The target is a DUF3870 domain-containing protein from Bacillota, possibly a single domain of it.

Target sequence: MIGLKEYSDDTVYFISYAKLPAEIPAGNLHKVVGLGLIINKETGIIEDSSCTLLTEEAKDFLKQILIGHNLHENGIEPLVEKVKRRYHGLAQKAICVALKGTYERYHAWKEENHIK

The binder is a nanobody with this starting sequence: EVQLVESGGGVVQPGGSLRLSCAASGFTSGILIMYWYRQAAGIERELIASINLDGTKSYVDSVKGRFTISRDNSENTMYLQMNSLRAEDTGLYYCAARQLRRRRTTLYWGQGTLVTVSS

Modelled complex:
């Protein structure tokens, strides 16, 4: 339908960042990865994601893992396990840290605003 | 290009059942999640159920235990089994799908199918 928004008014955006692992050569001392989530605050469903410093294929791969997961029902740990199992790049640990951080910011925001 | 066509709406008495279908065409790949929304008169469209690529299902509280979303593995068809229908379930029911195309997701909508729950 023409004119409908890509994300409903019930969605919110959170992002967190993590340093790349020490296993990366010293020449990359200030690189961080950001992992953002567009979350429907009423249902807990991840409707979209973004990630910095990855190739477009890697970003698309992560979208396939992340989109559709219900944060209210299942928390973040099943997603962290999927990333560990399926994404074998040097940024894996940083992605997992950033993913947890984004979830924690969402949860803290809900607590601060008395949202169920 | 993805097209979504709903069917199965109709008039049913309170306590009755209906099964909605959403046939998706134009899929080559990349459907990450499919949804059912409903819209009662004078109210904004609300998400009521979803099913993601791996089959994980989600529901809003008002339909849990009464509605079941499912997907036919051999076809691009999604279903909503609606049991124990109530007058407040009356409305237009829309199928939606989020498709990943290179670099973007796009949300596609069906035209809606009307469900009327009345004596």
């Amino acid at each position: 339908m023409i004119g409908l928004k890509e994300y409903s008014d019930d969605t919110v955006y959170f992002i967190s960042y993590a340093k790349l692992p020490a296993e990366i050569p010293a020449g990359n001392l200030h690189k961080v990865v950001g992992l953002g989530l567009i979350i429907n605050k009423e249902t807990g469903i991840i409707e979209d994601s973004s990630c910095t410093l990855l190739t477009e294929e890697a970003k698309d791969f992560l979208k396939q893992i992340l989109i559709g997961h219900n944060l209210h029902e299942n928390g973040i740990e099943p997603l962290v396990e999927k990333v560990k199992r399926r994404y074998h790049g040097l940024a894996q640990k940083a992605i997992c840290v950033a993913l947890k951080g984004t979830y924690e910011r969402y949860h803290a925001w809900k607590e601060e605003n008395h949202i169920k | 290009e993805v097209q979504l066509v709903e069917s199965g709406g109709g008039v049913v008495q309170p306590g009755g059942s209906l099964r909605l279908s959403c046939a998706a065409s134009g899929f080559t790949s990349g459907i990450l999640i499919m949804y059912w929304y409903r819209q009662a008169a004078g109210i904004e469209r609300e998400l009521i159920a979803s099913i993601n690529l791996d089959g994980t299902k989600s529901y809003v509280d008002s339909v849990k235990g009464r509605f079941t979303i499912s997907r036919d593995n051999s076809e691009n068809t999604m279903y909503l089994q609606m049991n124990s229908l109530r007058a407040e379930d009356t409305g237009l029911y829309y199928c939606a799908a989020r498709q990943l195309r290179r670099r973007r997701t796009t949300l596609y909508w069906g035209q809606g199918t009307l469900v009327t729950v009345s004596s």

Residues are numbered sequentially along each chain, not by an antibody scheme. The target site combines acidic residues (E6, E47, D48), a hydrophobic patch (I45, I67, G68) and a helix bearing E56, D60, K63 and Q64. The nanobody's CDR1 and CDR2 loops cover the patch, while CDR3 reaches the acidic residues and the helix. All structures and binding effects here are computed, and only experiments could confirm them.

Each candidate is compared with the baseline, the best design so far, beginning with the starting sequence.

What does S58->R/R98->V do to the starting design? It is predicted to impair binding severely. Binder S58 lies against target I45 and hydrogen-bonds to N70, while binder R98 forms salt bridges and backbone hydrogen bonds with target E6 and E47. Valine cannot replace that network, a likely cause, but the candidate has no reliable modelled position and either edit could contribute. Neither is kept.

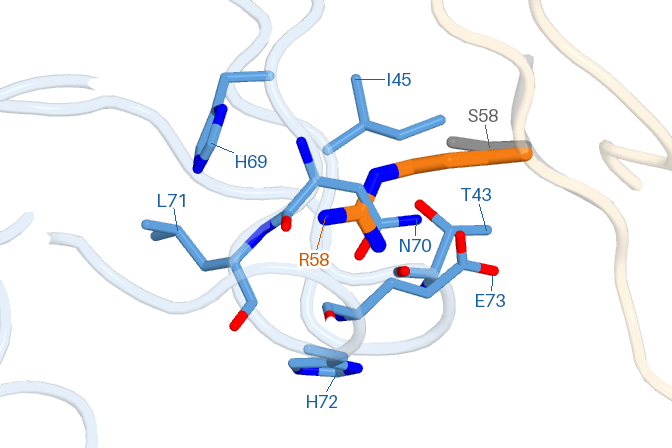
S58->R is overlaid on the earlier pose near target I45, N70 and E73, with the old side chain gray, the new one orange and target residues blue. Dashes in these pictures mark polar contacts in a single prediction; the text counts only contacts that most of the models share.

How does L32->Q/R102->Y fare? The modelled interaction gets much weaker, and the baseline stands. In CDR1, L32 rests on target K63, Q64 and I67, whereas R102 in CDR3 only grazes target D60. Polar glutamine may suit I67 poorly, though there is no dependable complex to check this against.

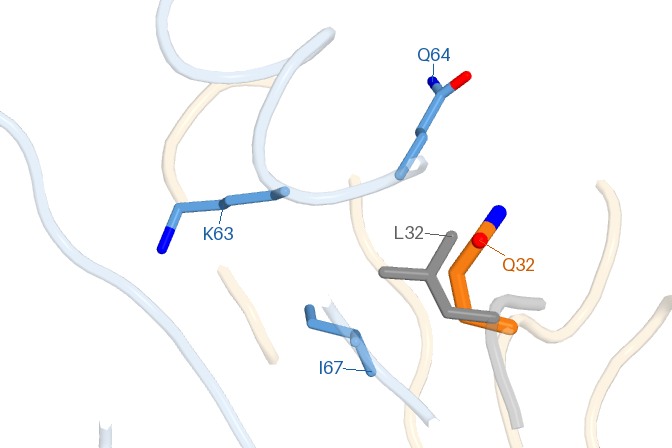
L32->Q is shown beside target K63, Q64 and I67.

What follows from I33->L/S58->T? The pair is predicted to strengthen binding and becomes the baseline. Binder L33 still covers target I67 and G68, and binder T58 retains both the contact with target I45 and a hydroxyl for N70. Binder Y35 now also meets target E47 and hydrogen-bonds to it. Small changes in shape may let the surfaces settle together better, but neither edit can take sole credit.

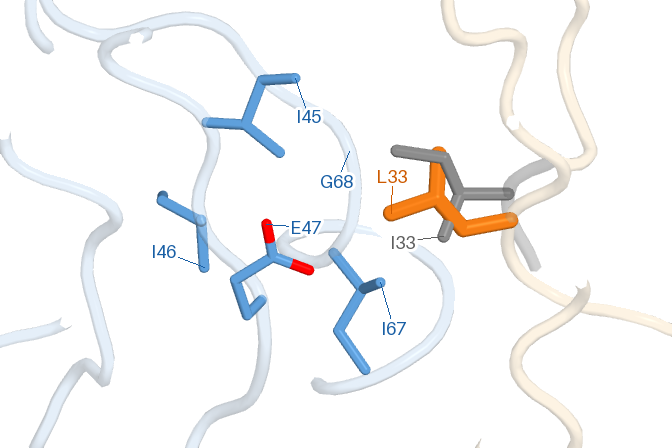
I33->L appears with target I45, E47, I67 and G68.

Where does L32->F/Y108->V lead? It is predicted to be highly damaging and is dropped. Binder Y108 only brushes target M1, so suspicion falls on binder position 32, where an aromatic ring may crowd target K63, Q64 and I67. This remains an inference, since the candidate cannot be placed with confidence.

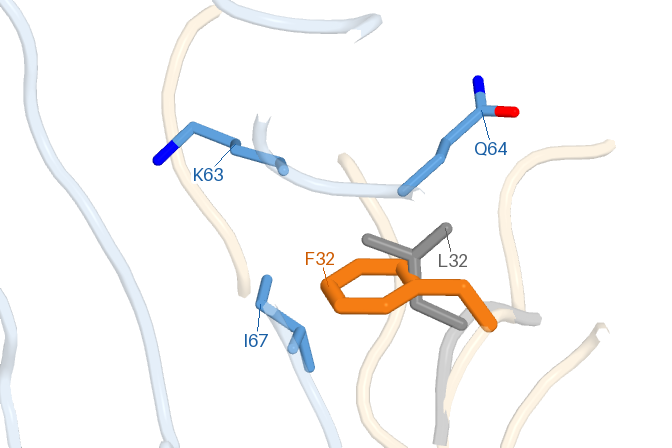
L32->F is superimposed on the earlier pose beside target K63, Q64 and I67.

What is the effect of T58->Y/T106->H? Predicted binding stays about the same. Binder Y58 lies against target T43 and I45 but gives up the hydrogen bond to N70. Binder H106 hydrogen-bonds to target E6, which threonine hardly reached. Gain and loss may cancel, and the baseline is unchanged.

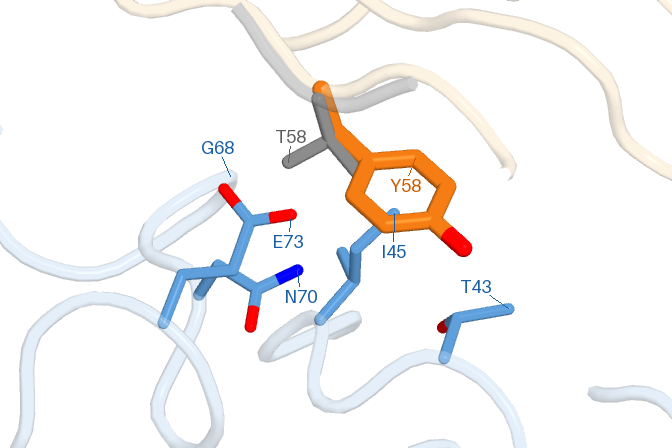
T58->Y is drawn among target T43, I45 and N70.

And T106->L alone? It is predicted to be tolerated, without benefit, and is not adopted. Leucine skims target E6 as threonine did, suggesting that this peripheral position contributes little. Binder W109 loses its contact with target L4 at no evident cost.

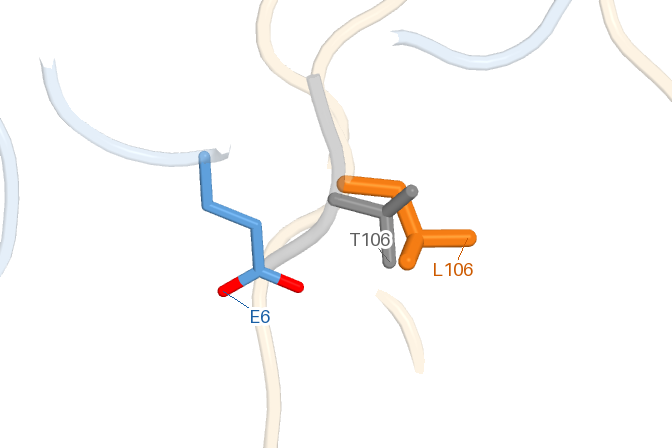
T106->L is shown next to target E6.

What happens with S50->T in CDR2? The modelled interaction is essentially unchanged, so the baseline stays. Both side chains scarcely reach target I45, and the added methyl group finds nothing new. Packing of binder Y35 on target E47 and binder L47 on target T43 lapses without a clear penalty.

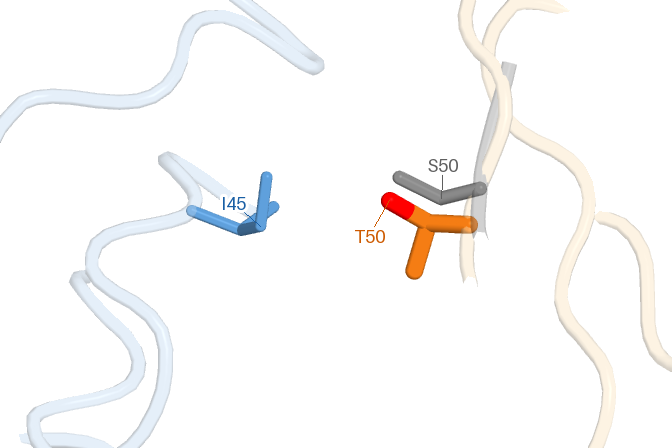
S50->T appears beside target I45.

How does G30->R in CDR1 compare? It is predicted to improve binding and is carried forward. Glycine made no lasting contact, whereas arginine forms a salt bridge with target D60. Its long, positive side chain appears well suited to reaching this acidic part of the helix.

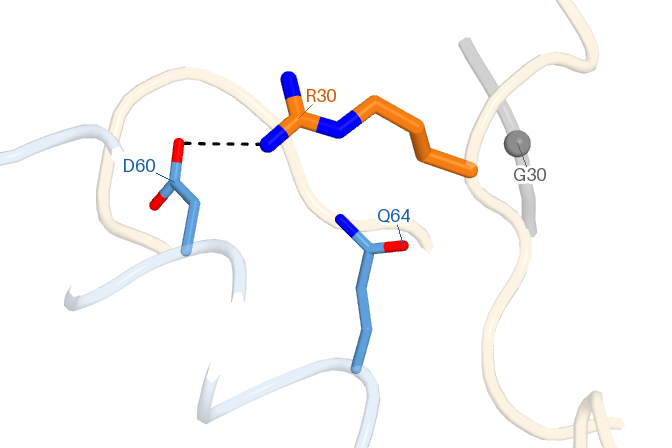
G30->R is shown with target D60 and Q64.

What comes of L32->Q/R98->N? These edits are predicted to weaken binding greatly and are discarded. No trustworthy bound arrangement emerges. Glutamine puts a polar group where leucine met target I67, and asparagine lacks the length and charge with which binder R98 engaged target E6, Y7 and E47. Either change could be responsible.

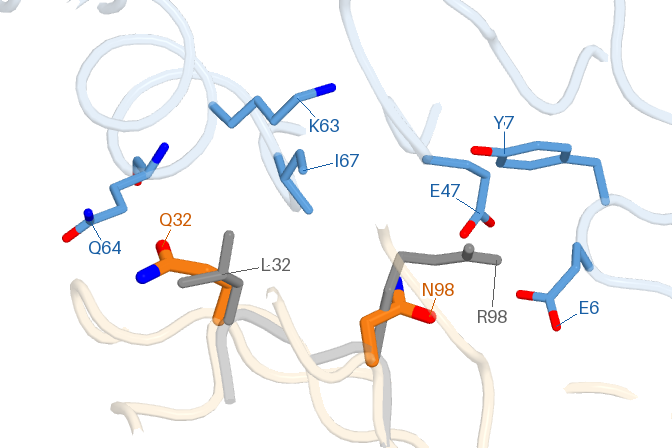
L32->Q/R98->N is overlaid on the earlier pose with target E6, Y7, E47, K63, Q64 and I67.

What does R101->L in CDR3 do? The modelled interaction gets weaker, so arginine stays. Neither side chain holds a steady contact with the target, but the salt bridge from binder R30 to target D60 disappears. The effect may be indirect, through loop shape or reduced positive charge.

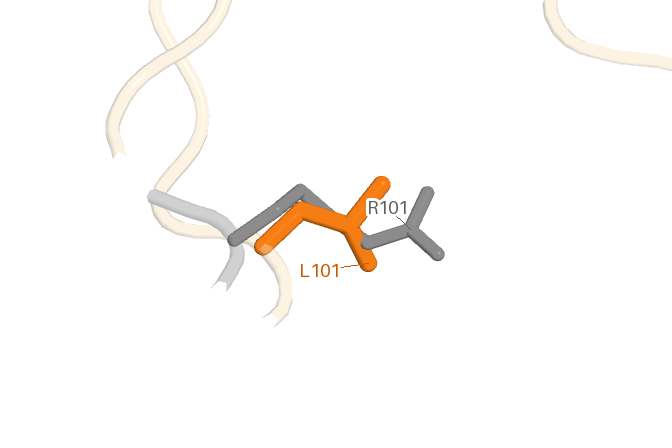
R101->L is shown with no target residue near enough to draw.

How does L32->A/R103->G turn out? It is predicted to be advantageous and becomes the baseline. Binder A32 keeps the contact with target I67 while releasing K63 and Q64. Binder R103 had leaned on target E56; now the backbones of binder G103 and R102 both hydrogen-bond to target D60. Binder R30 trades its salt bridge for a hydrogen bond to target Q64, and binder R98 regains a salt bridge with target E6. Smaller side chains may let the loops settle closer to the helix, though the two contributions cannot be separated.

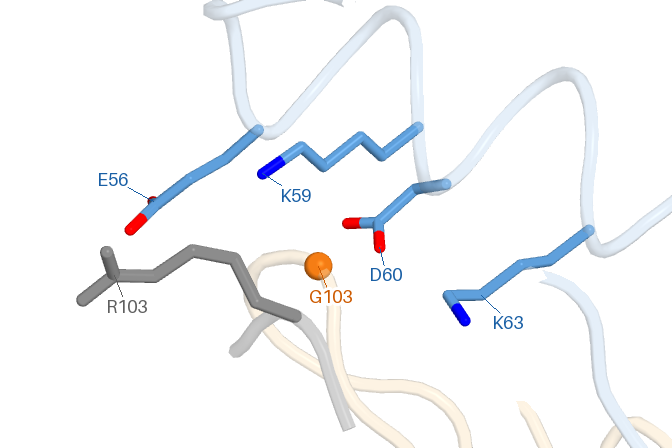
R103->G is drawn with target E56, K59, D60 and K63.

What about R101->L/R104->E? Predicted binding falls sharply, and the pair is rejected. Before and after, both positions only graze target D60, with position 104 also near target K63. Elsewhere, binder A32 loses its contact with target I67, and binder Y35 and N52 lose hydrogen bonds to target E47 and the I67 backbone, while binder T105 gains a contact with target K63. The altered loop charge may shift the wider interface.

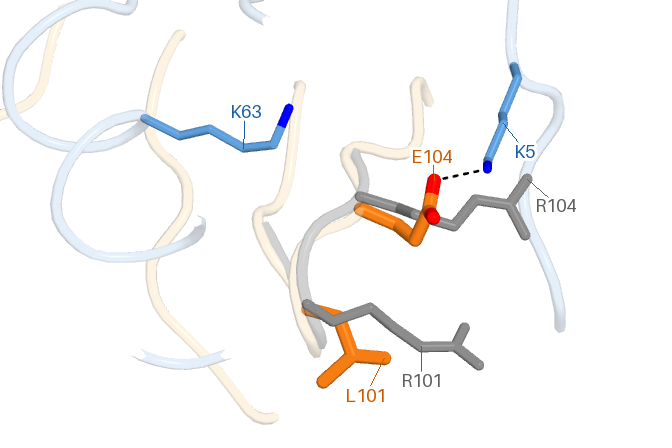
R101->L/R104->E appears with target K5 and K63.

What results from R98->K/G103->R? The combination is predicted to be very damaging and is not kept. Lysine preserves the charge but probably cannot reproduce arginine's hydrogen bonds to target E6 and E47. Restoring binder R103 may also disturb the backbone bond to target D60. Without a credible modelled complex, the cause stays unresolved.

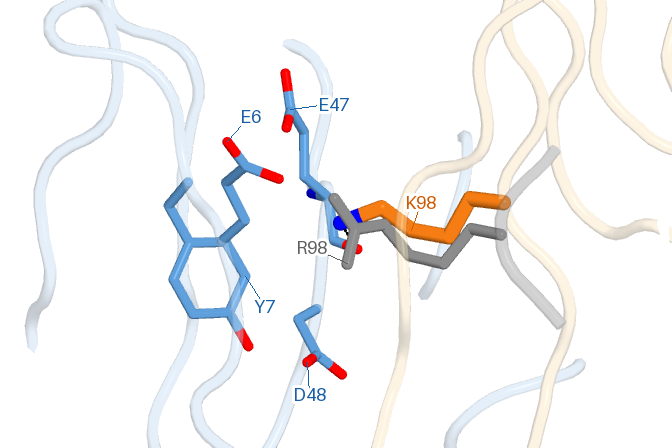
R98->K is shown among target E6, Y7, E47 and D48.

How does L53->Y/R104->E perform? The modelled interaction gets far weaker, leaving the baseline in place. Tyrosine adds bulk where binder L53 rests on target Q64, and glutamate reverses a charge near target D60 and K63. The candidate's position is too uncertain to show which matters more.

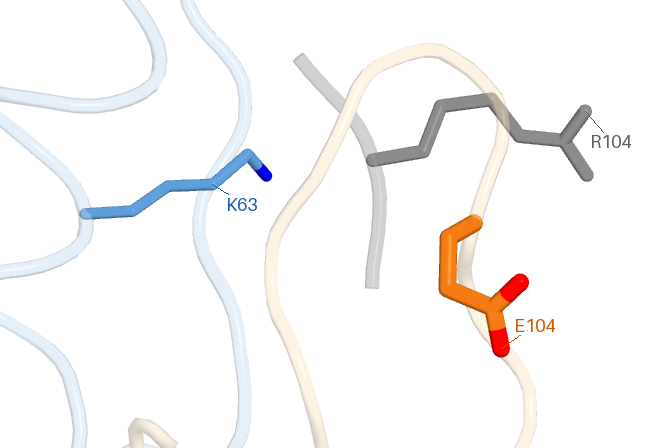
R104->E is superimposed on the earlier pose near target K63.

What does R104->E do by itself? It is predicted to impair binding severely and is dropped, with no convincing bound arrangement found. Binder R104 makes only glancing contact with target D60 and K63, so repulsion between glutamate and the largely acidic site is a plausible explanation. This edit alone could account for both earlier losses that include it.

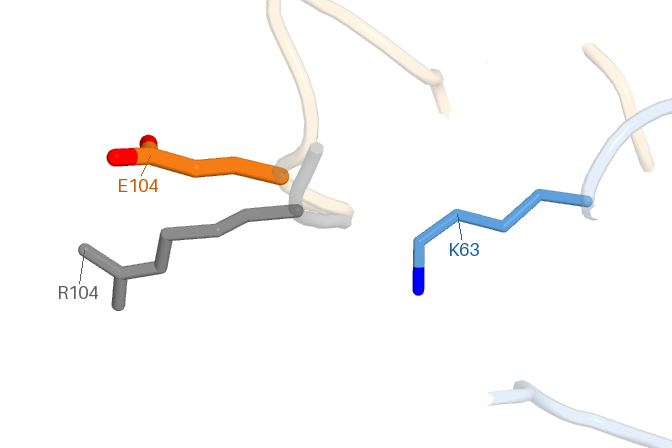
R104->E is drawn beside target K63.

And R101->L by itself, on the present baseline? This time it is predicted to be tolerated, though it offers no gain and is not adopted. Either side chain just brushes target D60, and binder R30 loses its hydrogen bond to target Q64. The earlier penalty may be absent because R30 no longer has a salt bridge to lose.

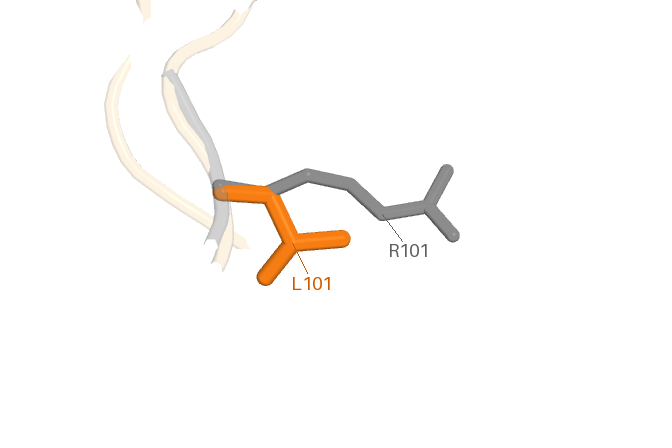
R101->L appears without any target residue in drawing range.

What is the outcome of Q99->E/R104->E? It is predicted to weaken binding drastically, and the baseline holds. Binder Q99 has no stable target contact, and the candidate cannot be reliably positioned. The charge reversal near target D60 and K63 is probably sufficient, so the effect of Q99->E remains unknown.

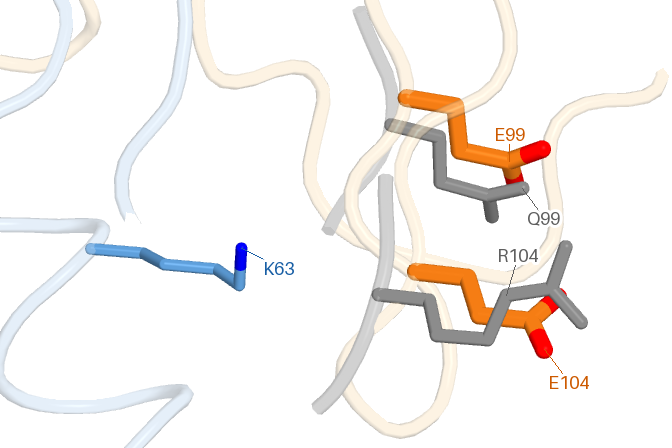
Q99->E/R104->E is shown with target K63.

The best design overall carries G30->R/L32->A/I33->L/S58->T/R103->G. Its interface is confidently modelled, and it is predicted to bind far better than the starting nanobody.

Final sequence: EVQLVESGGGVVQPGGSLRLSCAASGFTSRIALMYWYRQAAGIERELIASINLDGTKTYVDSVKGRFTISRDNSENTMYLQMNSLRAEDTGLYYCAARQLRRGRTTLYWGQGTLVTVSS

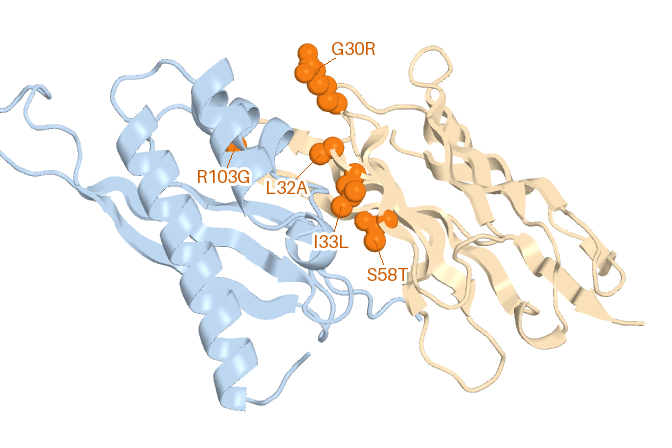
The whole final complex shows the target in pale blue and the binder in pale orange, with side chains that differ from the start as orange spheres.

Against this target, the predictions favor a binder that meets the acidic residues with positive charge and hydrogen bonds. Arginine at binder position 98 engages target E6 and E47, supported by binder Y35 on E47, T105 on D48 and the L107 backbone on E6. For the hydrophobic patch, they favor alanine at 32 and leucine at 33 against target I67, and threonine at 58 between target I45 and N70. Along the helix, they favor arginine at 30 by target Q64, alongside binder L53 and L100, and glycine at 103 with its backbone bonded to target D60. Of the retained edits, only G30->R is assessed alone.

Binder positions 50 and 106 appear to allow some variation, while the cost of replacing R101 depends on the rest of the design. The predictions argue most clearly against glutamate at 104 and, on the evidence of paired edits only, against replacing R98 or placing a polar or aromatic side chain at 32.